# Designing a minibinder against a CarD family transcriptional regulator from Bacillota

Target sequence (possibly a single domain): MFKEGDLVTYSTHGICKIVDICTKTYSGITRNYYVLHPIGDSNLTIQCPTDNKQNVMQEMMDEGEAEEILESFKEPGMNWIEKPNDRKRYYSDMLKTGNRETIAKIVNTLMRKKRKVENDGKKLAEADRKMLCSIQNILFKELAFSLNTSFETIDKQVNKLIKLN

Starting minibinder: QDPNTLDIEMIVDDETITLRVPKSQIAGLSNDEVGQLAVERVDRVFGGLEGALFEIRVKDDPDKHFSYRYQ

Predicted structure:
Amino acid sequence: MFKEGDLVTYSTHGICKIVDICTKTYSGITRNYYVLHPIGDSNLTIQCPTDNKQNVMQEMMDEGEAEEILESFKEPGMNWIEKPNDRKRYYSDMLKTGNRETIAKIVNTLMRKKRKVENDGKKLAEADRKMLCSIQNILFKELAFSLNTSFETIDKQVNKLIKLN
Amino acid sequence: QDPNTLDIEMIVDDETITLRVPKSQIAGLSNDEVGQLAVERVDRVFGGLEGALFEIRVKDDPDKHFSYRYQ
């Protein structure tokens, strides 16, 4: 159970602050709700039930965990799934767990594939580019926050690790 | 708070996402245009919203309550 003031990672939505916990009744059903603000976006508010079973809410990474996640980009990515629909389904299923090692593996795989195809004068498929952009943005912001640095610094370090390994 | 802004509520499953925008940004837009503007803005932040069916409600505008499927 999280409390007001906590910073959390909310599903694939990124870093959010719990600004309130309140009770609401919709269609005769009374539930407790978290009220969340995504960090860095003052115009968005999210309200979700505290007993939500579809989205994962997690504590922020500590510094040691974040360092391990960052270093994991030295490892090769997963084998490439050739059929785009199979690949999208597989990654979507893995992402639902909220497991940061798993998310980093997907980002690593997509970044390495992007590098490979661009060296051949090609581009990642649209769906892969959108997925990479979204999950990379979230993961790197979380790493930057937990390591007290900038997104740009994390981006440079990850690209260096991928290039050298 | 700003009299020149309004809230757009986007409801999907048990979750409500509220986006505050300038009134001028949606003035004269159709329901589909409002839906696309609001959900695209949220999709840029969160991702993974393609194909989702939203109930859209512009706060204090009963003529702007509609269903929107994000493509």

Every structure and every effect on binding described here is a computational prediction, not a measurement.

## The binder's loops and edge strand

After D14W/F46L, how well is the binder predicted to bind?

Result: Probably about as well as before, so the starting design remains the working design. Binder Trp14 gives up the aspartate's salt bridge to target Arg31, but keeps touching target Pro49 and reaches Asn52 and Gln54. The added surface may offset the lost charge pair. Binder Leu46 holds the phenylalanine's contacts with target His13 and Ile46, though not Pro38.

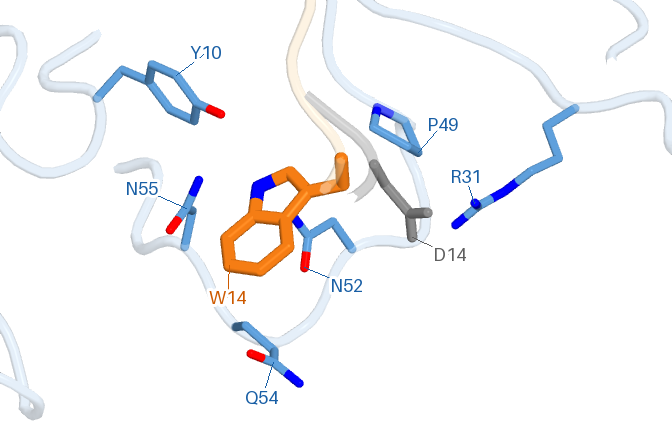
D14W near target Arg31, Pro49, Asn52 and Gln54, with the old side chain gray, the new one orange and target residues blue. The close-ups each come from a single predicted structure, whose polar contacts are dashed; only those that persist from model to model count as bonds in the text.

Does the D13F/F46A/L49Y variant enhance predicted binding?

Result: Yes, and it becomes the working design. Binder Ala46 leaves target Pro38 and Ile46, lying against Thr12 and His13 with a backbone hydrogen bond to Thr12. Binder Tyr49 stacks up a hydrogen bond and side-chain contact with target His13, where leucine had no lasting partner. Binder Phe13 finds none, and Val45 loses target Leu44. A small residue at 46 may let the loop settle closer, though no edit is tested alone.

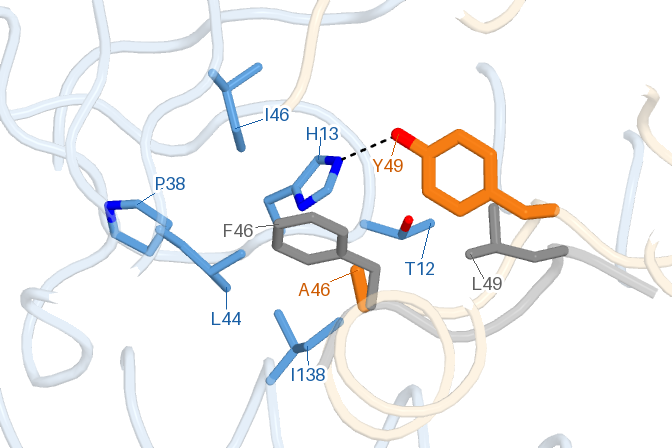
F46A and L49Y with target Thr12, His13, Pro38 and Ile46.

Is the E15L/A46L/G47L variant worth pursuing for predicted binding?

Result: No, it is expected to bind far worse. The model cannot place this binder reliably, so its contacts are unknown. Leucine cannot make binder Glu15's hydrogen bonds to target Tyr10 and Asn55, and the other edits enlarge loop residues whose backbones bond to target Thr12. Either change could contribute.

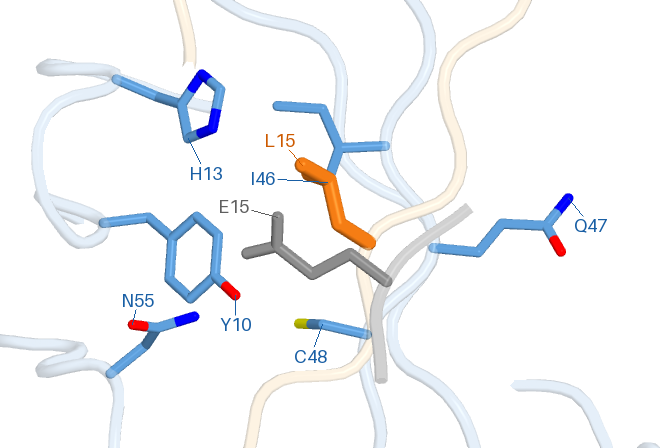
E15L laid onto the earlier design's pose, near target Tyr10 and Asn55.

Is T16N/L19M/G48D likely to strengthen binding?

Result: No, it probably weakens it. Binder Asn16 preserves the backbone pairing with target Gln47, and Asp48 gains a hydrogen bond to target Thr12. However, binder Met19 only grazes target Asn43 and Leu44, where leucine sat firmly, and binder Tyr49 rests less closely against target His13. These losses may outweigh the gains, which include binder Ile17 meeting target Leu44.

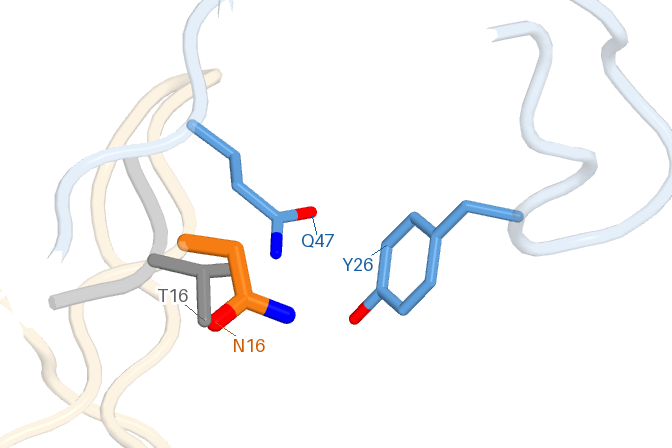
T16N beside target Tyr26 and Gln47.

If R41V/G47D were made, would predicted binding suffer?

Result: Yes, it would. Binder Val41 cannot replace the arginine's salt bridge to target Asp41. Binder Asp47 touches target Thr12 without the glycine's backbone hydrogen bond, and binder Tyr49 loosens against target His13. New contacts from binder Phe13, Glu15 and Val45 apparently do not compensate.

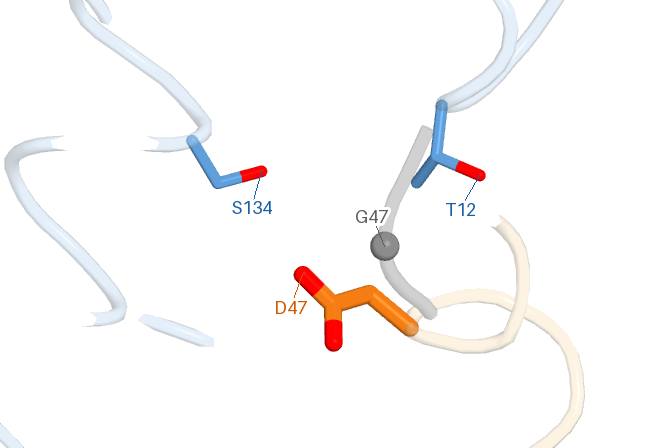
G47D with target Thr12 and Ser134.

Is the predicted effect of G48P/Y49H on affinity positive, negative, or null?

Result: About null, and the working design stays. Binder Pro48 rests against target Thr12, while His49 loses the tyrosine's hold on target His13. Binder Glu15 and Val42 gain contact with target Ile46 and Leu44, respectively. The tyrosine thus seems dispensable when other contacts make up for it.

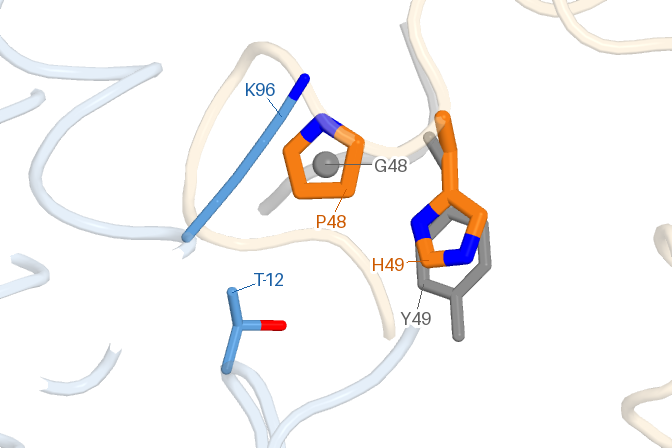
G48P and Y49H near target Thr12 and Lys96, with the old binder laid onto the new pose.

## Polar contacts and the loop beside target His13

After E15R/E50D, how well is the binder expected to bind?

Result: Probably about as well as before, so neither edit is kept. Binder Arg15 still lies against target Tyr10 and hydrogen-bonds to it, exchanging Asn55 for Ser11 as its other partner. Binder Asp50 retains the salt bridge to target Lys88. Tolerance of a charge reversal suggests that hydrogen bonding matters more at 15 than negative charge.

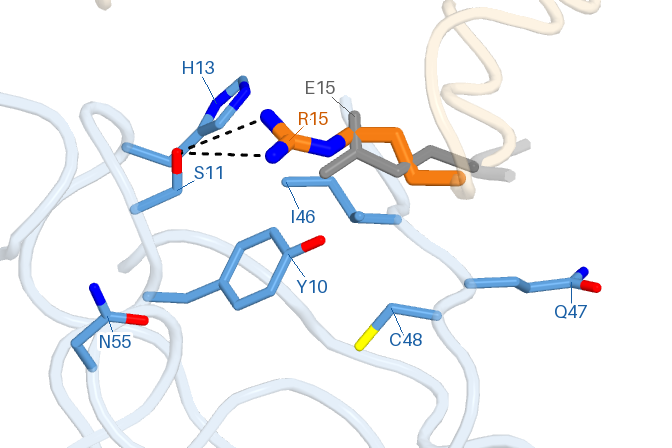
E15R with target Tyr10, Ser11 and Asn55.

Does the D14M/L19V/A46K variant enhance predicted binding?

Result: No, it reduces it. Binder Met14 touches target Arg31 and Pro49 but forms no salt bridge, and the shorter Val19 keeps target Leu44 while losing Asn43. Binder Lys46 leaves target Thr12 and His13 and merely brushes Lys88, Ser92 and Met131. Each edit sacrifices something, so the cost cannot be assigned to one.

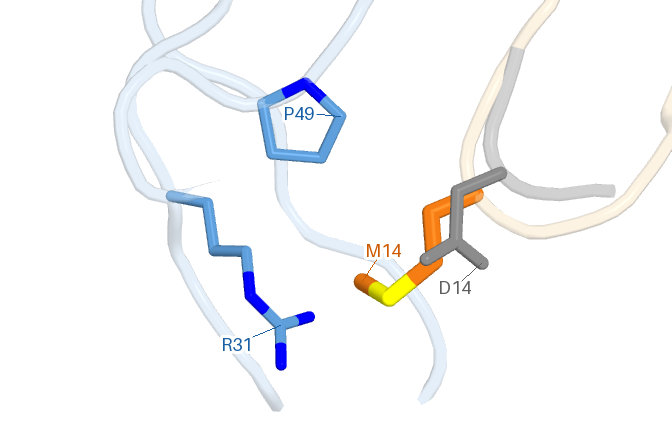
D14M beside target Arg31 and Pro49.

Is the E15K/R20E variant worth pursuing for predicted binding?

Result: No, it is expected to bind worse. Neither new residue holds a lasting contact. The binder loses Glu15's bonds to target Tyr10 and Asn55, along with Arg20's backbone pairing with target Asn43, which suggests a strand loosened at both ends.

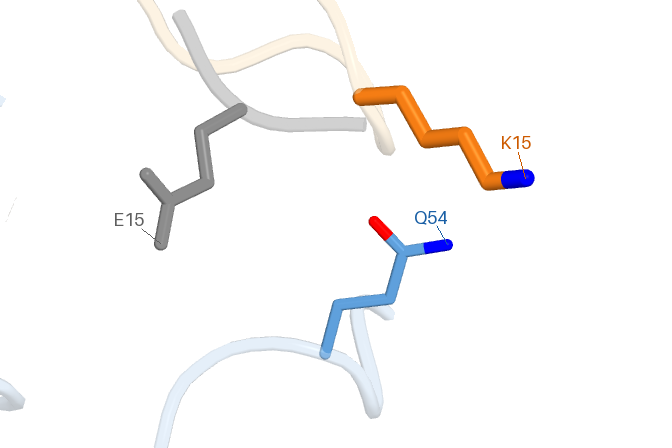
E15K near target Gln54, with the old binder laid onto the new pose.

Is E15K/A46I/G48Y likely to strengthen binding?

Result: No, it probably weakens it greatly. Binder Lys15 touches target Tyr10 without hydrogen bonding, and Tyr48 finds no partner. Binder Ile46 reaches the target's Ile46, its backbone bond moving from target Thr12 to His13, while binder Val45 meets target Pro38 and Leu44. This added nonpolar contact does not appear to repay the lost polar bonds.

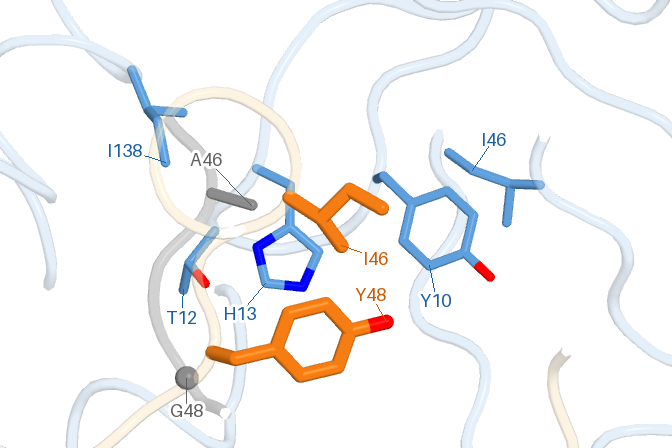
A46I and G48Y with target Thr12, His13 and Ile46.

If T18V/R41Q/A46M were made, would predicted binding suffer?

Result: Yes, it would. The binder changes position on the target. Its Val18 keeps the backbone pairing with target Thr45, but Gln41 loses the salt bridge to target Asp41. Binder Met46 behaves like isoleucine, leaving target Thr12 for His13 and Ile46. Both the lost charge pair and the rearranged loop are plausible causes.

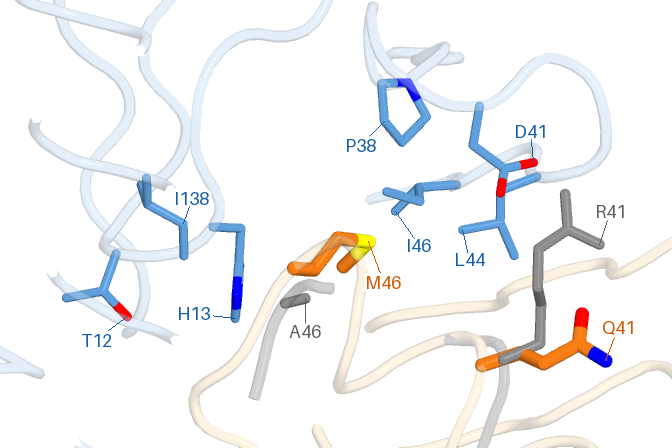
A46M and R41Q with target Thr12, His13, Asp41 and Ile46.

Is the predicted effect of E15K/A46L on affinity positive, negative, or null?

Result: Negative. Binder Lys15 touches target Cys48 instead of bonding to Tyr10 and Asn55. Binder Leu46 contacts target His13, Pro38 and Ile46, as the original phenylalanine did, and lets go of Thr12. Bulk at 46 again accompanies the loss of that backbone anchor.

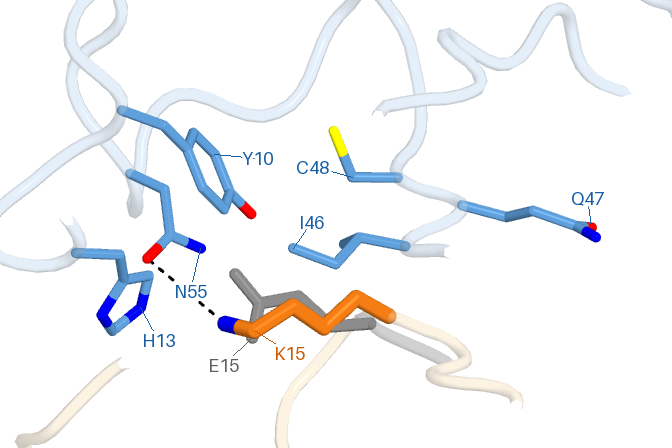
E15K among target Tyr10, Cys48 and Asn55.

After E15L/A46L, how well is the binder predicted to bind?

Result: Probably far less well than before. No dependable arrangement of the complex emerges, so the earlier collapse did not require G47L. This variant differs from E15K/A46L only at binder position 15, where leucine therefore fares worse than lysine, perhaps because a wholly nonpolar side chain suits these polar surroundings poorly.

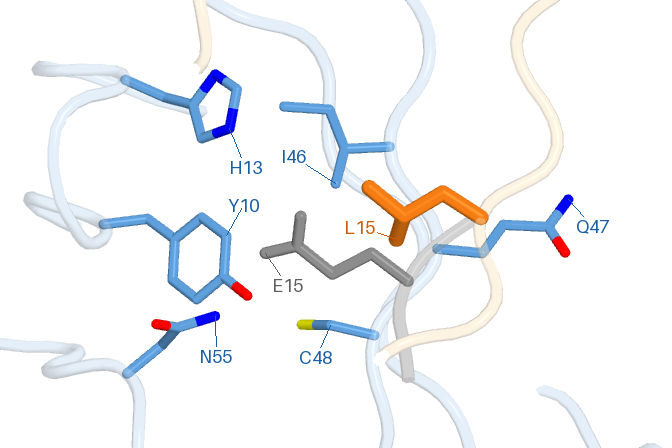
E15L laid onto the earlier design's pose, among target Tyr10, Cys48 and Asn55.

## The target's helices and the binder's helix

Does the V45H/G47I variant enhance predicted binding?

Result: Yes, and it becomes the working design. Binder Val45 only skimmed the target, whereas His45 lies against target Lys130, Cys133 and Ser134. Binder Ile47 trades the glycine's backbone bond for contact with target Thr12, Leu95 and Ser134, and binder Phe13 now meets target Gln54. Together the edits probably help by extending the interface onto the target's helices, where Leu95 offers isoleucine a nonpolar partner.

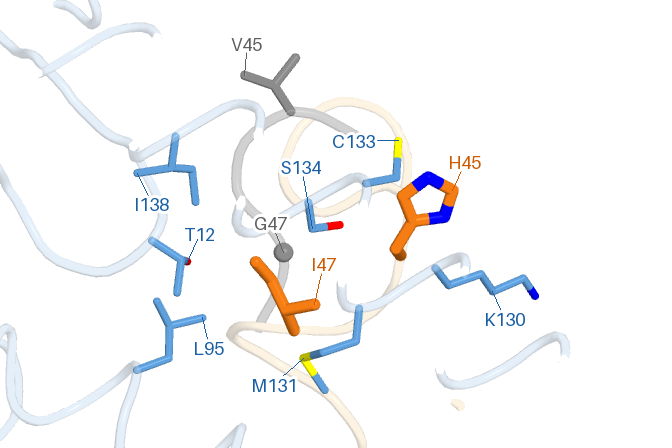
G47I and V45H with target Thr12, Leu95, Lys130, Cys133 and Ser134.

Is the E15W/V42H variant worth pursuing for predicted binding?

Result: No, it is expected to bind far worse. Binder Trp15 moves to target Cys48 and Asn52, abandoning Tyr10 and Asn55, and binder His42 bonds to target Tyr10 instead. The whole binder is displaced, its Tyr49 losing the bond to target His13 and its His45 leaving target Cys133. The larger rings may not fit the previous arrangement.

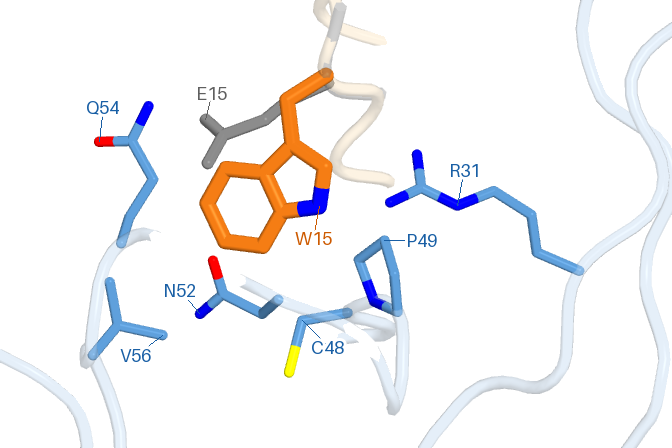
E15W near target Cys48 and Asn52, with the old binder laid onto the new pose.

Is R41E/V42D/E50F likely to strengthen binding?

Result: No, it probably weakens it. Binder Glu41 loses the salt bridge to target Asp41, and binder Asp42 brings a like charge close to that same residue, which should repel it. Binder Phe50 lies along target Lys88 and Arg89 but cannot pair with their charges. As the binder resettles, its Ile47 leaves target Ser134 for Lys88 and Ser92.

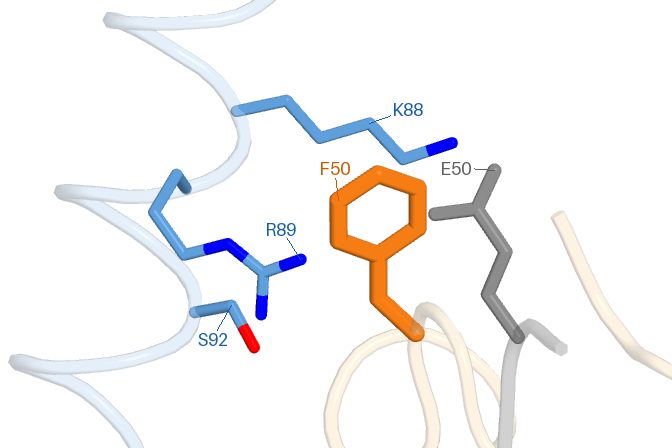
E50F with target Lys88, Arg89 and Ser92.

## The strand pairing and its flanks

If D14W/T16Q were made, would predicted binding suffer?

Result: No, it would hold roughly steady, and the working design stays. Binder Trp14 again exchanges the salt bridge to target Arg31 for a broader contact across Pro49, Asn52 and Gln54. Binder Gln16 keeps the backbone pairing with target Gln47, which needs no particular side-chain group. Binder Phe13 and His45 lose target Gln54 and Cys133, respectively, at little apparent cost.

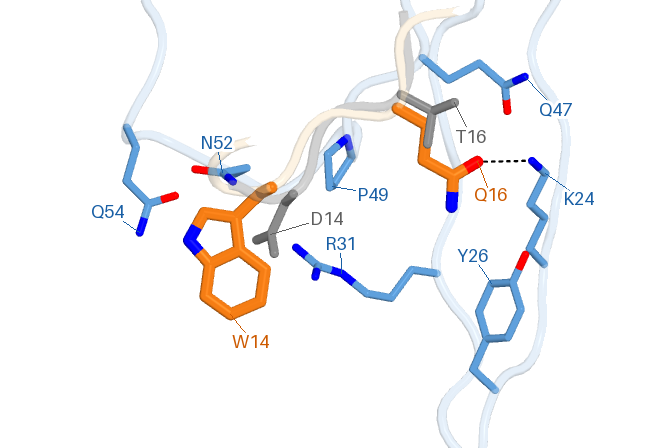
D14W and T16Q with target Arg31, Gln47, Pro49, Asn52 and Gln54.

Is the predicted effect of D14L/Y49P on affinity positive, negative, or null?

Result: Strongly negative. Binder Leu14 loses the salt bridge to target Arg31 and, unlike tryptophan, makes only glancing contacts in return. Binder Pro49 leaves target His13 for Asn85, Lys88 and Arg89. The binder sits differently, with its His45 off target Lys130 and Cys133. Histidine at 49 lost His13 without such harm, so proline's rigid backbone may add to the damage.

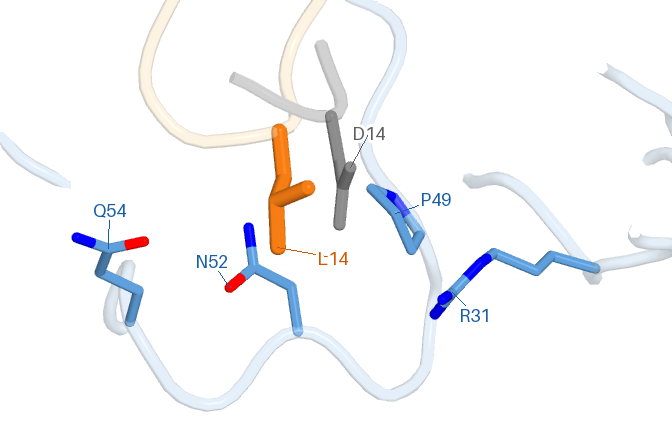
D14L with target Arg31, Pro49, Asn52 and Gln54.

After I17R/L19A/R41F, how well is the binder expected to bind?

Result: Probably far less well than before. Binder Arg17 bonds to target His13 but gives up the isoleucine's fit against target Leu44 and Ile46, and binder Ala19 hardly reaches target Leu44. Binder Phe41 contacts nothing consistently, although binder Arg44 takes over the salt bridge to target Asp41. With that charge pair replaced, stripping the strand's nonpolar contacts is a plausible cause, alongside binder His45 leaving target Lys130 and Cys133.

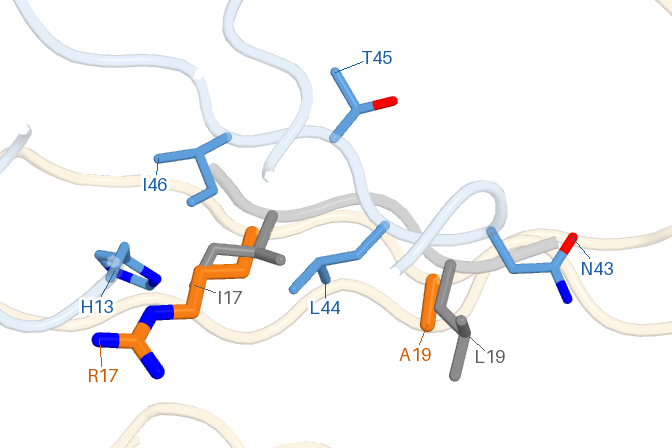
I17R and L19A with target His13, Leu44 and Ile46.

## What the target wants from a binder

The best design carries D13F/V45H/F46A/G47I/L49Y. It is predicted to bind far better than the starting design, with a confidently modelled interface.

Final sequence: QDPNTLDIEMIVFDETITLRVPKSQIAGLSNDEVGQLAVERVDRHAIGYEGALFEIRVKDDPDKHFSYRYQ

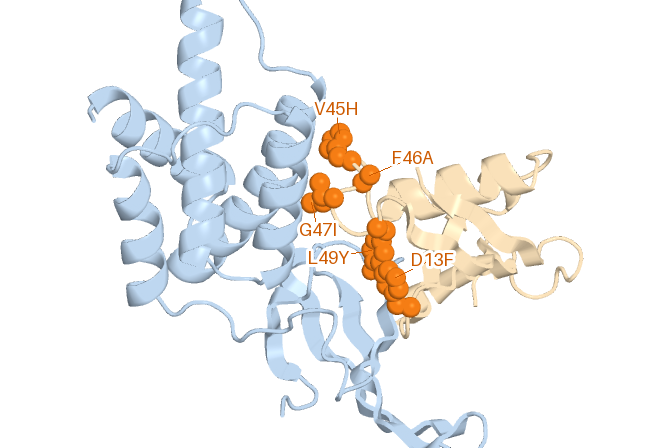
The whole final complex, with the target pale blue, the binder pale orange and side chains that differ from the start as orange spheres.

The predictions favor a binder strand whose residues 16, 18 and 20 pair through their backbones with target Gln47, Thr45 and Asn43. Between them, binder Ile17 and Leu19 supply branched nonpolar side chains to cover target Leu44 and Ile46. Binder position 15 wants a polar residue that hydrogen-bonds to target Tyr10: glutamate does, and arginine can. At 14, aspartate pairs with target Arg31, and tryptophan appears an even trade.

In the binder's loop, the favored combination is a small Ala46 between His45 and Ile47, which reach the target's helices at Leu95, Lys130, Cys133 and Ser134, with Tyr49 against target His13. The predictions also favor keeping binder Arg41 opposite target Asp41 and an acid at binder position 50 opposite target Lys88.

Because the edits come in groups, the warnings are inferences. Avoid leucine, lysine or tryptophan at binder position 15, replacing Leu19 or Arg41, enlarging Ala46, proline at 49, and negative charge near target Asp41.